Client: The residue that stands out on this target is a phenylalanine near its C-terminal end, in a largely greasy patch with acidic residues elsewhere on the site. The target is a putative DNA polymerase epsilon subunit 4-like protein from Metazoa, perhaps only one domain of it.
Target sequence: MESEKVNEVIAEKAERLTRLPLTRVKAIMKMDPELCMASQEAVFLVAKSTELFVSALAKEAYKFTQQGKKKTMQKKDVESSVEAVDAFAFLEGTLE
Starting binder: SSSLSSSEKLKKAAAILKKKGDDDEAVKEAFELLEEVDEKELTAEELWDALQPIAKAAFGSASSSSSSPEALLRIMFRTIKRAVKEYLQ

Predicted starting complex, target first:
Amino acid sequence: MESEKVNEVIAEKAERLTRLPLTRVKAIMKMDPELCMASQEAVFLVAKSTELFVSALAKEAYKFTQQGKKKTMQKKDVESSVEAVDAFAFLEGTLE
Amino acid sequence: SSSLSSSEKLKKAAAILKKKGDDDEAVKEAFELLEEVDEKELTAEELWDALQPIAKAAFGSASSSSSSPEALLRIMFRTIKRAVKEYLQ
Repeated sequence: MESEKVNEVIAEKAERLTRLPLTRVKAIMKMDPELCMASQEAVFLVAKSTELFVSALAKEAYKFTQQGKKKTMQKKDVESSVEAVDAFAFLEGTLE
Repeated sequence: SSSLSSSEKLKKAAAILKKKGDDDEAVKEAFELLEEVDEKELTAEELWDALQPIAKAAFGSASSSSSSPEALLRIMFRTIKRAVKEYLQ
């Protein structure tokens, strides 16, 4: 079984979703009107948590891409993972 | 030497922040643990379970005004939503 090549393809495709730079995450946070003040460490903790979470989402979504025998993750693959994983339920409706 | 798995590092960081989330030294210790986490070793549920106490603690020291921990969690999840939406456009 050549599982190494399948894992490499999954990791490569999931990488597109996880290439969110910390500077962009910080910029998105600062747009939120409820954000009053945050220490540098608090901002970095949230940004790191976001990065980890997006990686998990990409990993789960790419499983549906593979089931559809596609090479490129589509929006519907992410929607399918949101329906399948309780931890992603807060994303329902966001992708429309 | 102590070699913690990514799951153990994540749980330890969350526990530190839950107990001492407004202590700058504790926040730094938790941050260092999270930097060593390899997300490929974690399930979505492990991340979800740790994410909430980490987010609550991270914003606890930044907001001494009437902001609730729920408000800070909303900011974090809105940030995730916007980031995902921008990436998938």

Consultant: That phenylalanine is the target's F90. In the starting model, the binder's W48, F77, I80 and K81 all lie against it, while the binder's R74 and R78 pair with the target's acids D32 and E34. Structures and binding effects here are all computed; they are plausible, but nothing has been measured.

Client: Take helix 3 first. The binder's A50 has no steady contact with the target. Does the replacement A50F render the binder less effective at binding it?

Consultant: Yes, less effective, by prediction, so the starting design remains the best design so far. F50 can't be placed with confidence. The likely problem is bulk, since phenylalanine is far larger than alanine, but the contacts don't show this directly.

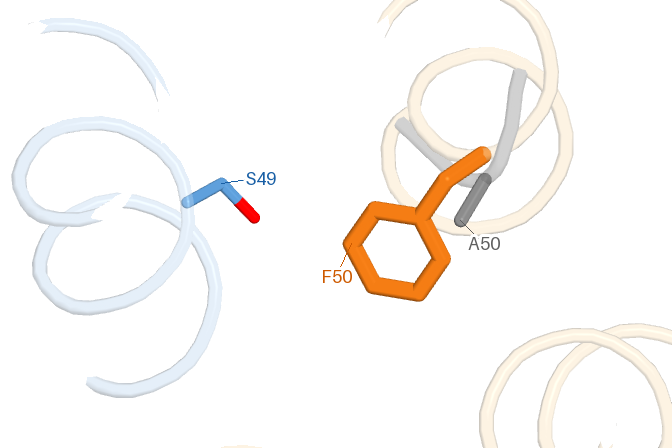
A50F close-up near the target's S49, with the old side chain gray, the new one orange and the target blue. Each close-up shows one of several predicted models, with close polar atoms joined by dashes; the text counts only contacts that most of the models share.

Client: The next mutant pairs F31W in helix 2 with L42V in a loop. The binder's F31 packs against the target's F44 and L45, and L42 only grazes K59. Will the pair let the binder engage the target more strongly?

Consultant: No, about as strongly, according to the model, and the best design so far is kept. W31 still lies on F44 but no longer on L45, and V42 grazes K59 as before. Each replacement swaps one greasy side chain for another, which may be why little changes.

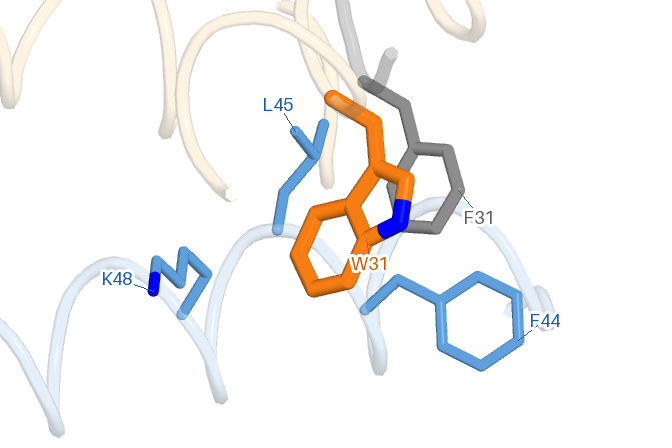
F31W beside the target's F44, L45 and K48.

Client: Back to F90. The binder's W48, in helix 3, packs against the target's A87 and F90. After W48F, does the binder bind more or less avidly?

Consultant: More avidly, it seems, and the predicted gain is large, so this mutant becomes the best design so far. F48 keeps both contacts. Elsewhere, the binder's K81 side chain now hydrogen-bonds to the backbone of the target's E92 and V84 reaches T94, though I80 loses T50 and F53. Perhaps the smaller aromatic ring simply suits the space better.

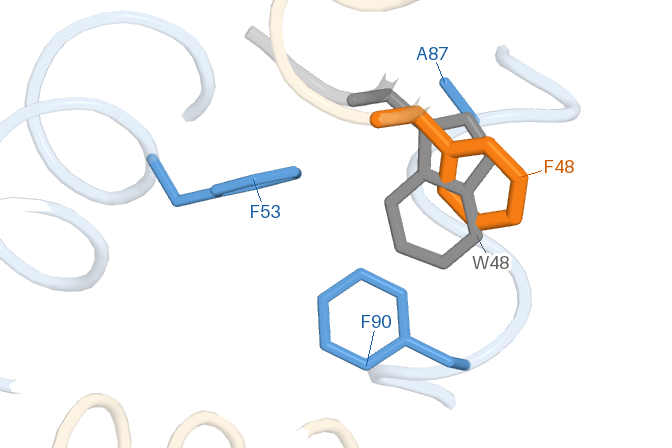
W48F against the target's F53, A87 and F90.

Client: Now two replacements in helix 4, E86P and L88K. The binder's E86 forms a salt bridge with the target's R24, and L88 packs on L95. Does the pair sacrifice binding strength?

Consultant: Yes, predicted strength is sacrificed, and heavily; the W48F design stays in front. Neither new side chain has a dependable position. Proline tends to break helices, which probably hurts here, but the pair can't show how much L88K adds.

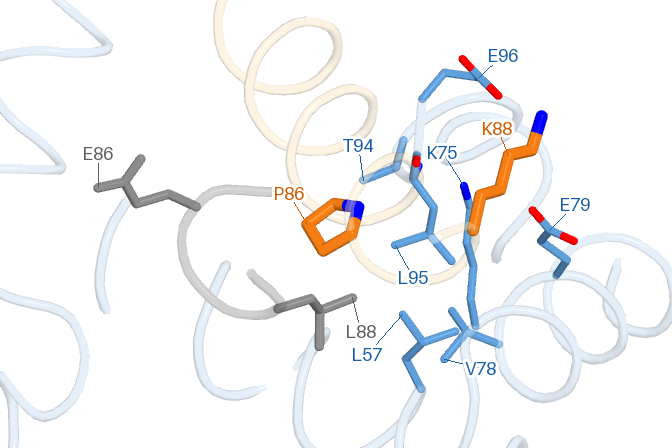
E86P and L88K near the target's L57, K75, V78, E79, T94, L95 and E96, laid onto the earlier design's pose.

Client: Say we engineer A30I into helix 2, where the binder's A30 has no steady target contact. Gain, loss, or no real change in binding?

Consultant: Loss, and a large one by prediction, so the best design so far is unchanged. I30 makes only loose contact with the target's E41 and L45. The binder's V37, I54 and I75 pick up contacts with L52, L45 and D32, but K81 loses its hydrogen bond to E92, and V84 and K85 both leave T94. The added bulk may be displacing the binder slightly.

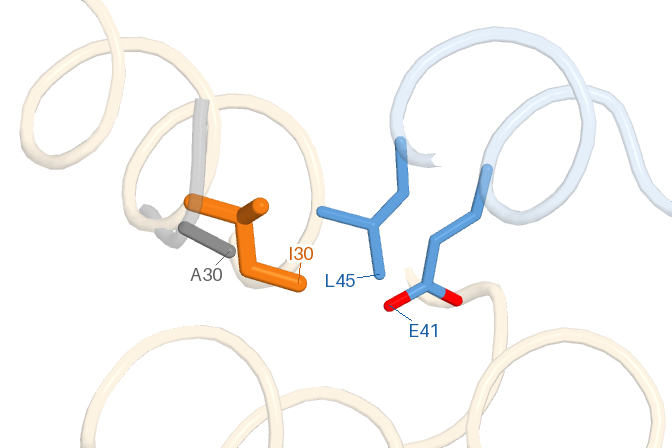
A30I near the target's E41 and L45, with the old binder laid onto the new pose.

Client: The next mutant combines F31L in helix 2 with Y87A in helix 4. In the best design so far, the binder's F31 touches the target's F44 and K48, and Y87 touches L20 and V54. Does the pair render the binder less effective?

Consultant: No, more effective, the model suggests, and this mutant takes over as the best design so far. L31 rests on F44 and L45, while A87 keeps only L20. The binder's E35 gains a salt bridge with the target's K48, and I54 gains L45, though M76 loses V46. The new pairing of opposite charges may help, but the two replacements can't be credited separately.

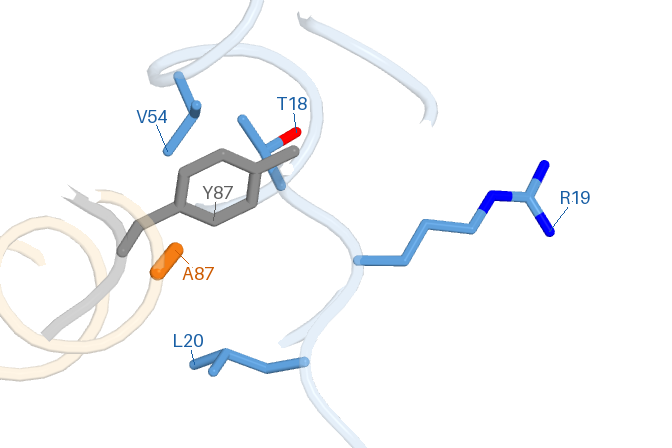
Y87A beside the target's T18, R19, L20 and V54.

Client: Staying in helix 4, consider I75R with I80L. The binder's I75 packs on the target's E34 and L35, and I80 on F90. Will this mutant engage the target more strongly?

Consultant: Yes, more strongly, by prediction, and it is carried forward as the best design so far. R75 forms salt bridges with the target's D32 and E34, and L80 touches S49, T50, F53 and F90. M76 regains V46 and T79 gains M29, while I54 and A58 lose L45 and F59 loses V46. Placing a positive charge beside two acids is a sensible explanation, though L80 may contribute too.

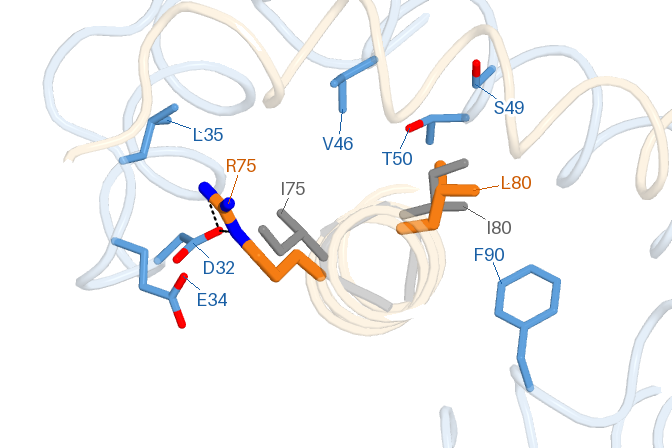
I75R and I80L among the target's D32, E34, L35, V46, S49, T50 and F90.

Client: Next, L17Y in helix 1 and E39I in a loop. The binder's L17 packs on the target's L45, and E39 on S55. After both, does the binder bind more or less avidly?

Consultant: Less avidly, it seems, and by a wide predicted margin; the best design so far holds. Neither Y17 nor I39 settles into a trustworthy position, so the contacts don't explain the drop or say which replacement matters more.

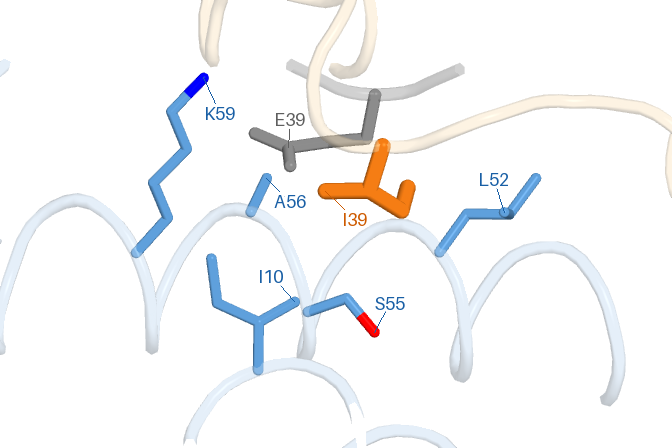
E39I near the target's I10, L52, S55, A56 and K59.

Client: L80 now spans the target's S49, T50, F53 and F90, and the binder's K85 packs on T94. Does replacing them, as L80T and K85Y, sacrifice binding strength?

Consultant: Yes, a great deal of it, in the prediction, and the mutant is dropped. T80 keeps only T50. Y85 packs on the target's K75 and its side chain hydrogen-bonds to the backbone of L95. The whole binder shifts, costing E35 its salt bridge with K48 and L51 its contact with F90. Threonine is smaller and more polar than leucine, a likely handicap against F53 and F90, but K85Y may share the blame.

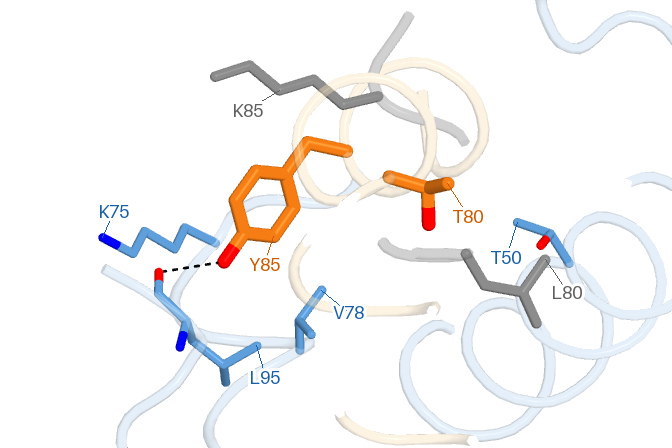
L80T and K85Y near the target's T50, K75, V78 and L95, with the old binder laid onto the new pose.

Client: Say we engineer I54V into helix 3. The binder's I54 sits loosely near the target's L45 and S49. Gain, loss, or no real change?

Consultant: No real change is expected, and the best design so far stays as it is. V54 sits just as loosely by the same two residues. The side chains are similarly greasy, and the contact was slight to begin with.

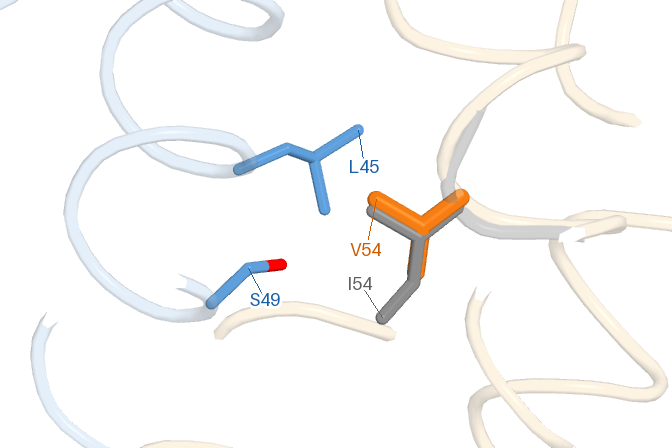
I54V beside the target's L45 and S49.

Client: Now L47Y in helix 3 with A83L in helix 4. The binder's L47 packs on the target's L52 and F53, and A83 on T50. Does this pair render the binder less effective?

Consultant: Yes, much less effective, by prediction, so it isn't adopted. Locally the contacts grow: Y47 adds S49, including a side-chain hydrogen bond to its backbone, and L83 adds V25 and I28. But the binder's L51 loses F53 and F90, and A58 loses A42. Both new side chains are bigger, and making room for them may cost more than they bring.

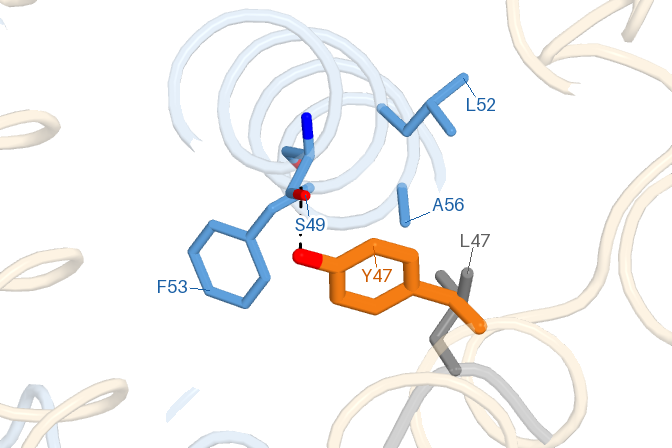
L47Y against the target's S49, L52, F53 and A56.

Client: Return to the binder's I54, loosely placed by the target's L45 and S49. Will I54M let the binder engage the target more strongly?

Consultant: No, about as strongly, the model indicates, and nothing is carried forward. M54 keeps the same light touch on both residues. Like valine, methionine is nonpolar, so the local character hardly changes.

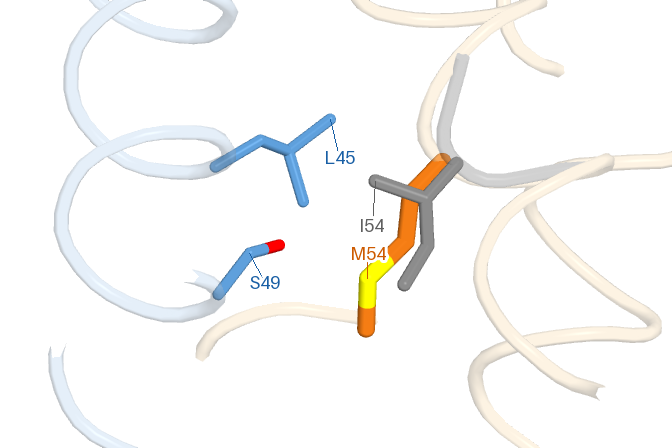
I54M beside the target's L45 and S49.

Client: In helix 4, the binder's M76 packs on the target's V46, and R82 on I28 and M31. After M76G and R82N, does the binder bind more or less avidly?

Consultant: Far less avidly, it seems from the prediction, and the best design so far stands. G76 has no steady target contact, and N82 is only loosely near I28 and M31. The binder also loses backbone hydrogen bonds from L42 to K59 and from S64 to E34, although F59 gains M29. Glycine has no side chain to cover V46, a probable part of the loss, but the two replacements aren't separated.

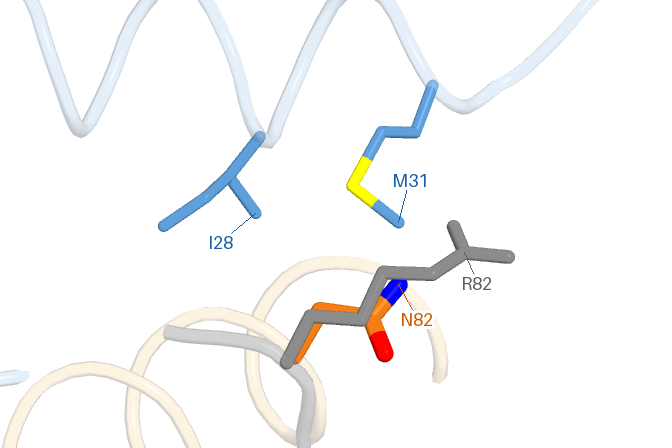
R82N near the target's I28 and M31.

Client: Two alanines next: A58L in helix 3 and A83N in helix 4. The binder's A58 packs on the target's A42, and A83 on T50. Does the mutant sacrifice binding strength?

Consultant: Yes, severely, by prediction, and the best design so far is retained. Neither L58 nor N83 can be positioned reliably. Both are larger than alanine, so crowding is a fair guess, though the contacts can't confirm it.

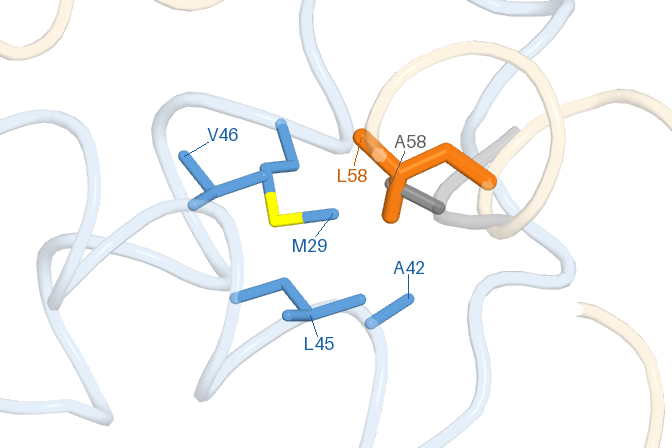
A58L near the target's M29, A42, L45 and V46.

Client: Say we engineer F59L into helix 3 and L88N into helix 4. The binder's F59 packs on the target's L35, and L88 on L95. Gain, loss, or no real change?

Consultant: Loss, again predicted to be large, so neither replacement is kept. No reliable position emerges for L59 or N88. Asparagine is polar where leucine met the greasy L95, which may hurt, but F59L could matter as much.

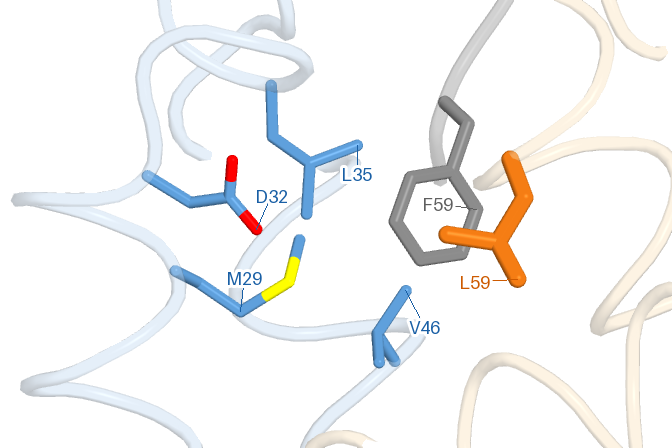
F59L near the target's M29, D32, L35 and V46.

Client: What about R75H with L80F in helix 4? The binder's R75 holds salt bridges with the target's D32 and E34, and L80 packs on S49, T50, F53 and F90. Does this render the binder less effective?

Consultant: Yes, far less effective in the prediction, and the best design so far remains. H75 keeps a hydrogen bond to D32 and packs on E34, but both salt bridges go. F80 touches the same four residues as L80. R78 picks up a salt bridge with D32 and F59 gains M29 and V46, yet L51 loses F90, T79 loses M29, and S64 loses its backbone bond to E34. Histidine carries positive charge less dependably than arginine, one possible reason.

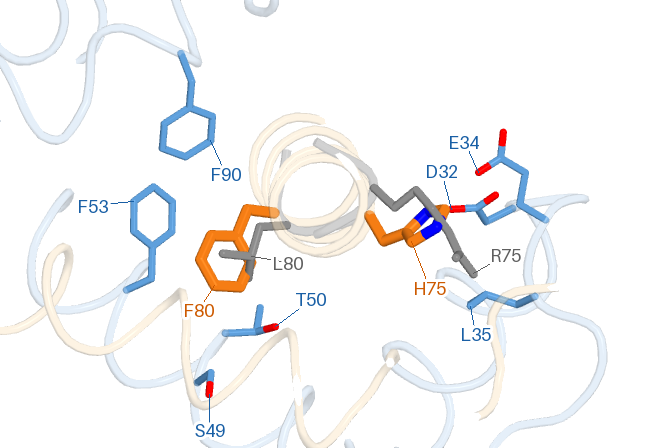
R75H and L80F among the target's D32, E34, L35, S49, T50, F53 and F90.

Client: Then K40F in a loop with R75F in helix 4. The binder's K40 barely meets the target's K59, and R75 bridges D32 and E34. Will this mutant engage the target more strongly?

Consultant: No, much less strongly, by prediction, and it is set aside. F40 packs on the target's I10, A11 and K59, and its backbone hydrogen-bonds to K59. F75 packs on E34 and L35. R78 gains a salt bridge with D32 and L88 gains L17, but M76 loses V46. Phenylalanine has no charge to offer the acids, which probably outweighs the extra packing.

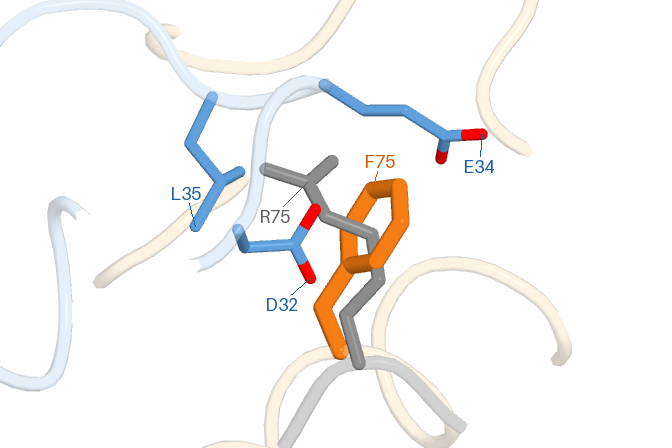
R75F beside the target's D32, E34 and L35.

Client: Which design comes out best overall?

Consultant: The one carrying W48F, F31L, Y87A, I75R and I80L, predicted to bind far better than the start.
Final binder: SSSLSSSEKLKKAAAILKKKGDDDEAVKEALELLEEVDEKELTAEELFDALQPIAKAAFGSASSSSSSPEALLRRMFRTLKRAVKEALQ

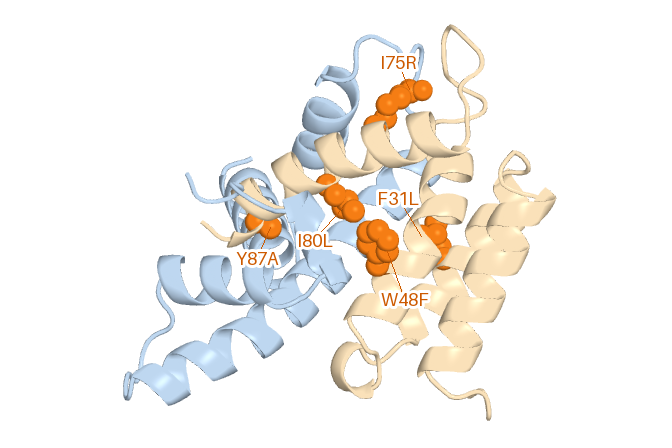
The whole final complex, with the target pale blue, the binder pale orange and the side chains that differ from the start as orange spheres.

Client: So what does this target want from a binder?

Consultant: Around the target's F90, the predictions favor phenylalanine over tryptophan at binder position 48, the clearest lesson because W48F was tried alone. At 80 they favor leucine: isoleucine, threonine and phenylalanine all appear in lower-ranked designs, though always with a second change. Facing D32 and E34, position 75 seems to want arginine; isoleucine, histidine and phenylalanine fare worse there, with the same caveat.

Near the target's F44 and L45, leucine at 31 belongs to a better pair, and 54 accepts isoleucine, valine or methionine. The binder's E35 and E86 suit the target's basic K48 and R24. Alanine is worth keeping at 30 and 50, where larger side chains alone lower the prediction, and probably at 58 and 83, which were tested only in pairs. The predictions also favor leaving L17, E39, L47, F59, M76, R82, K85 and L88 alone, without proving each one essential. What to avoid is bulk at the tight alanines, lost charge beside the acids, and proline within helix 4.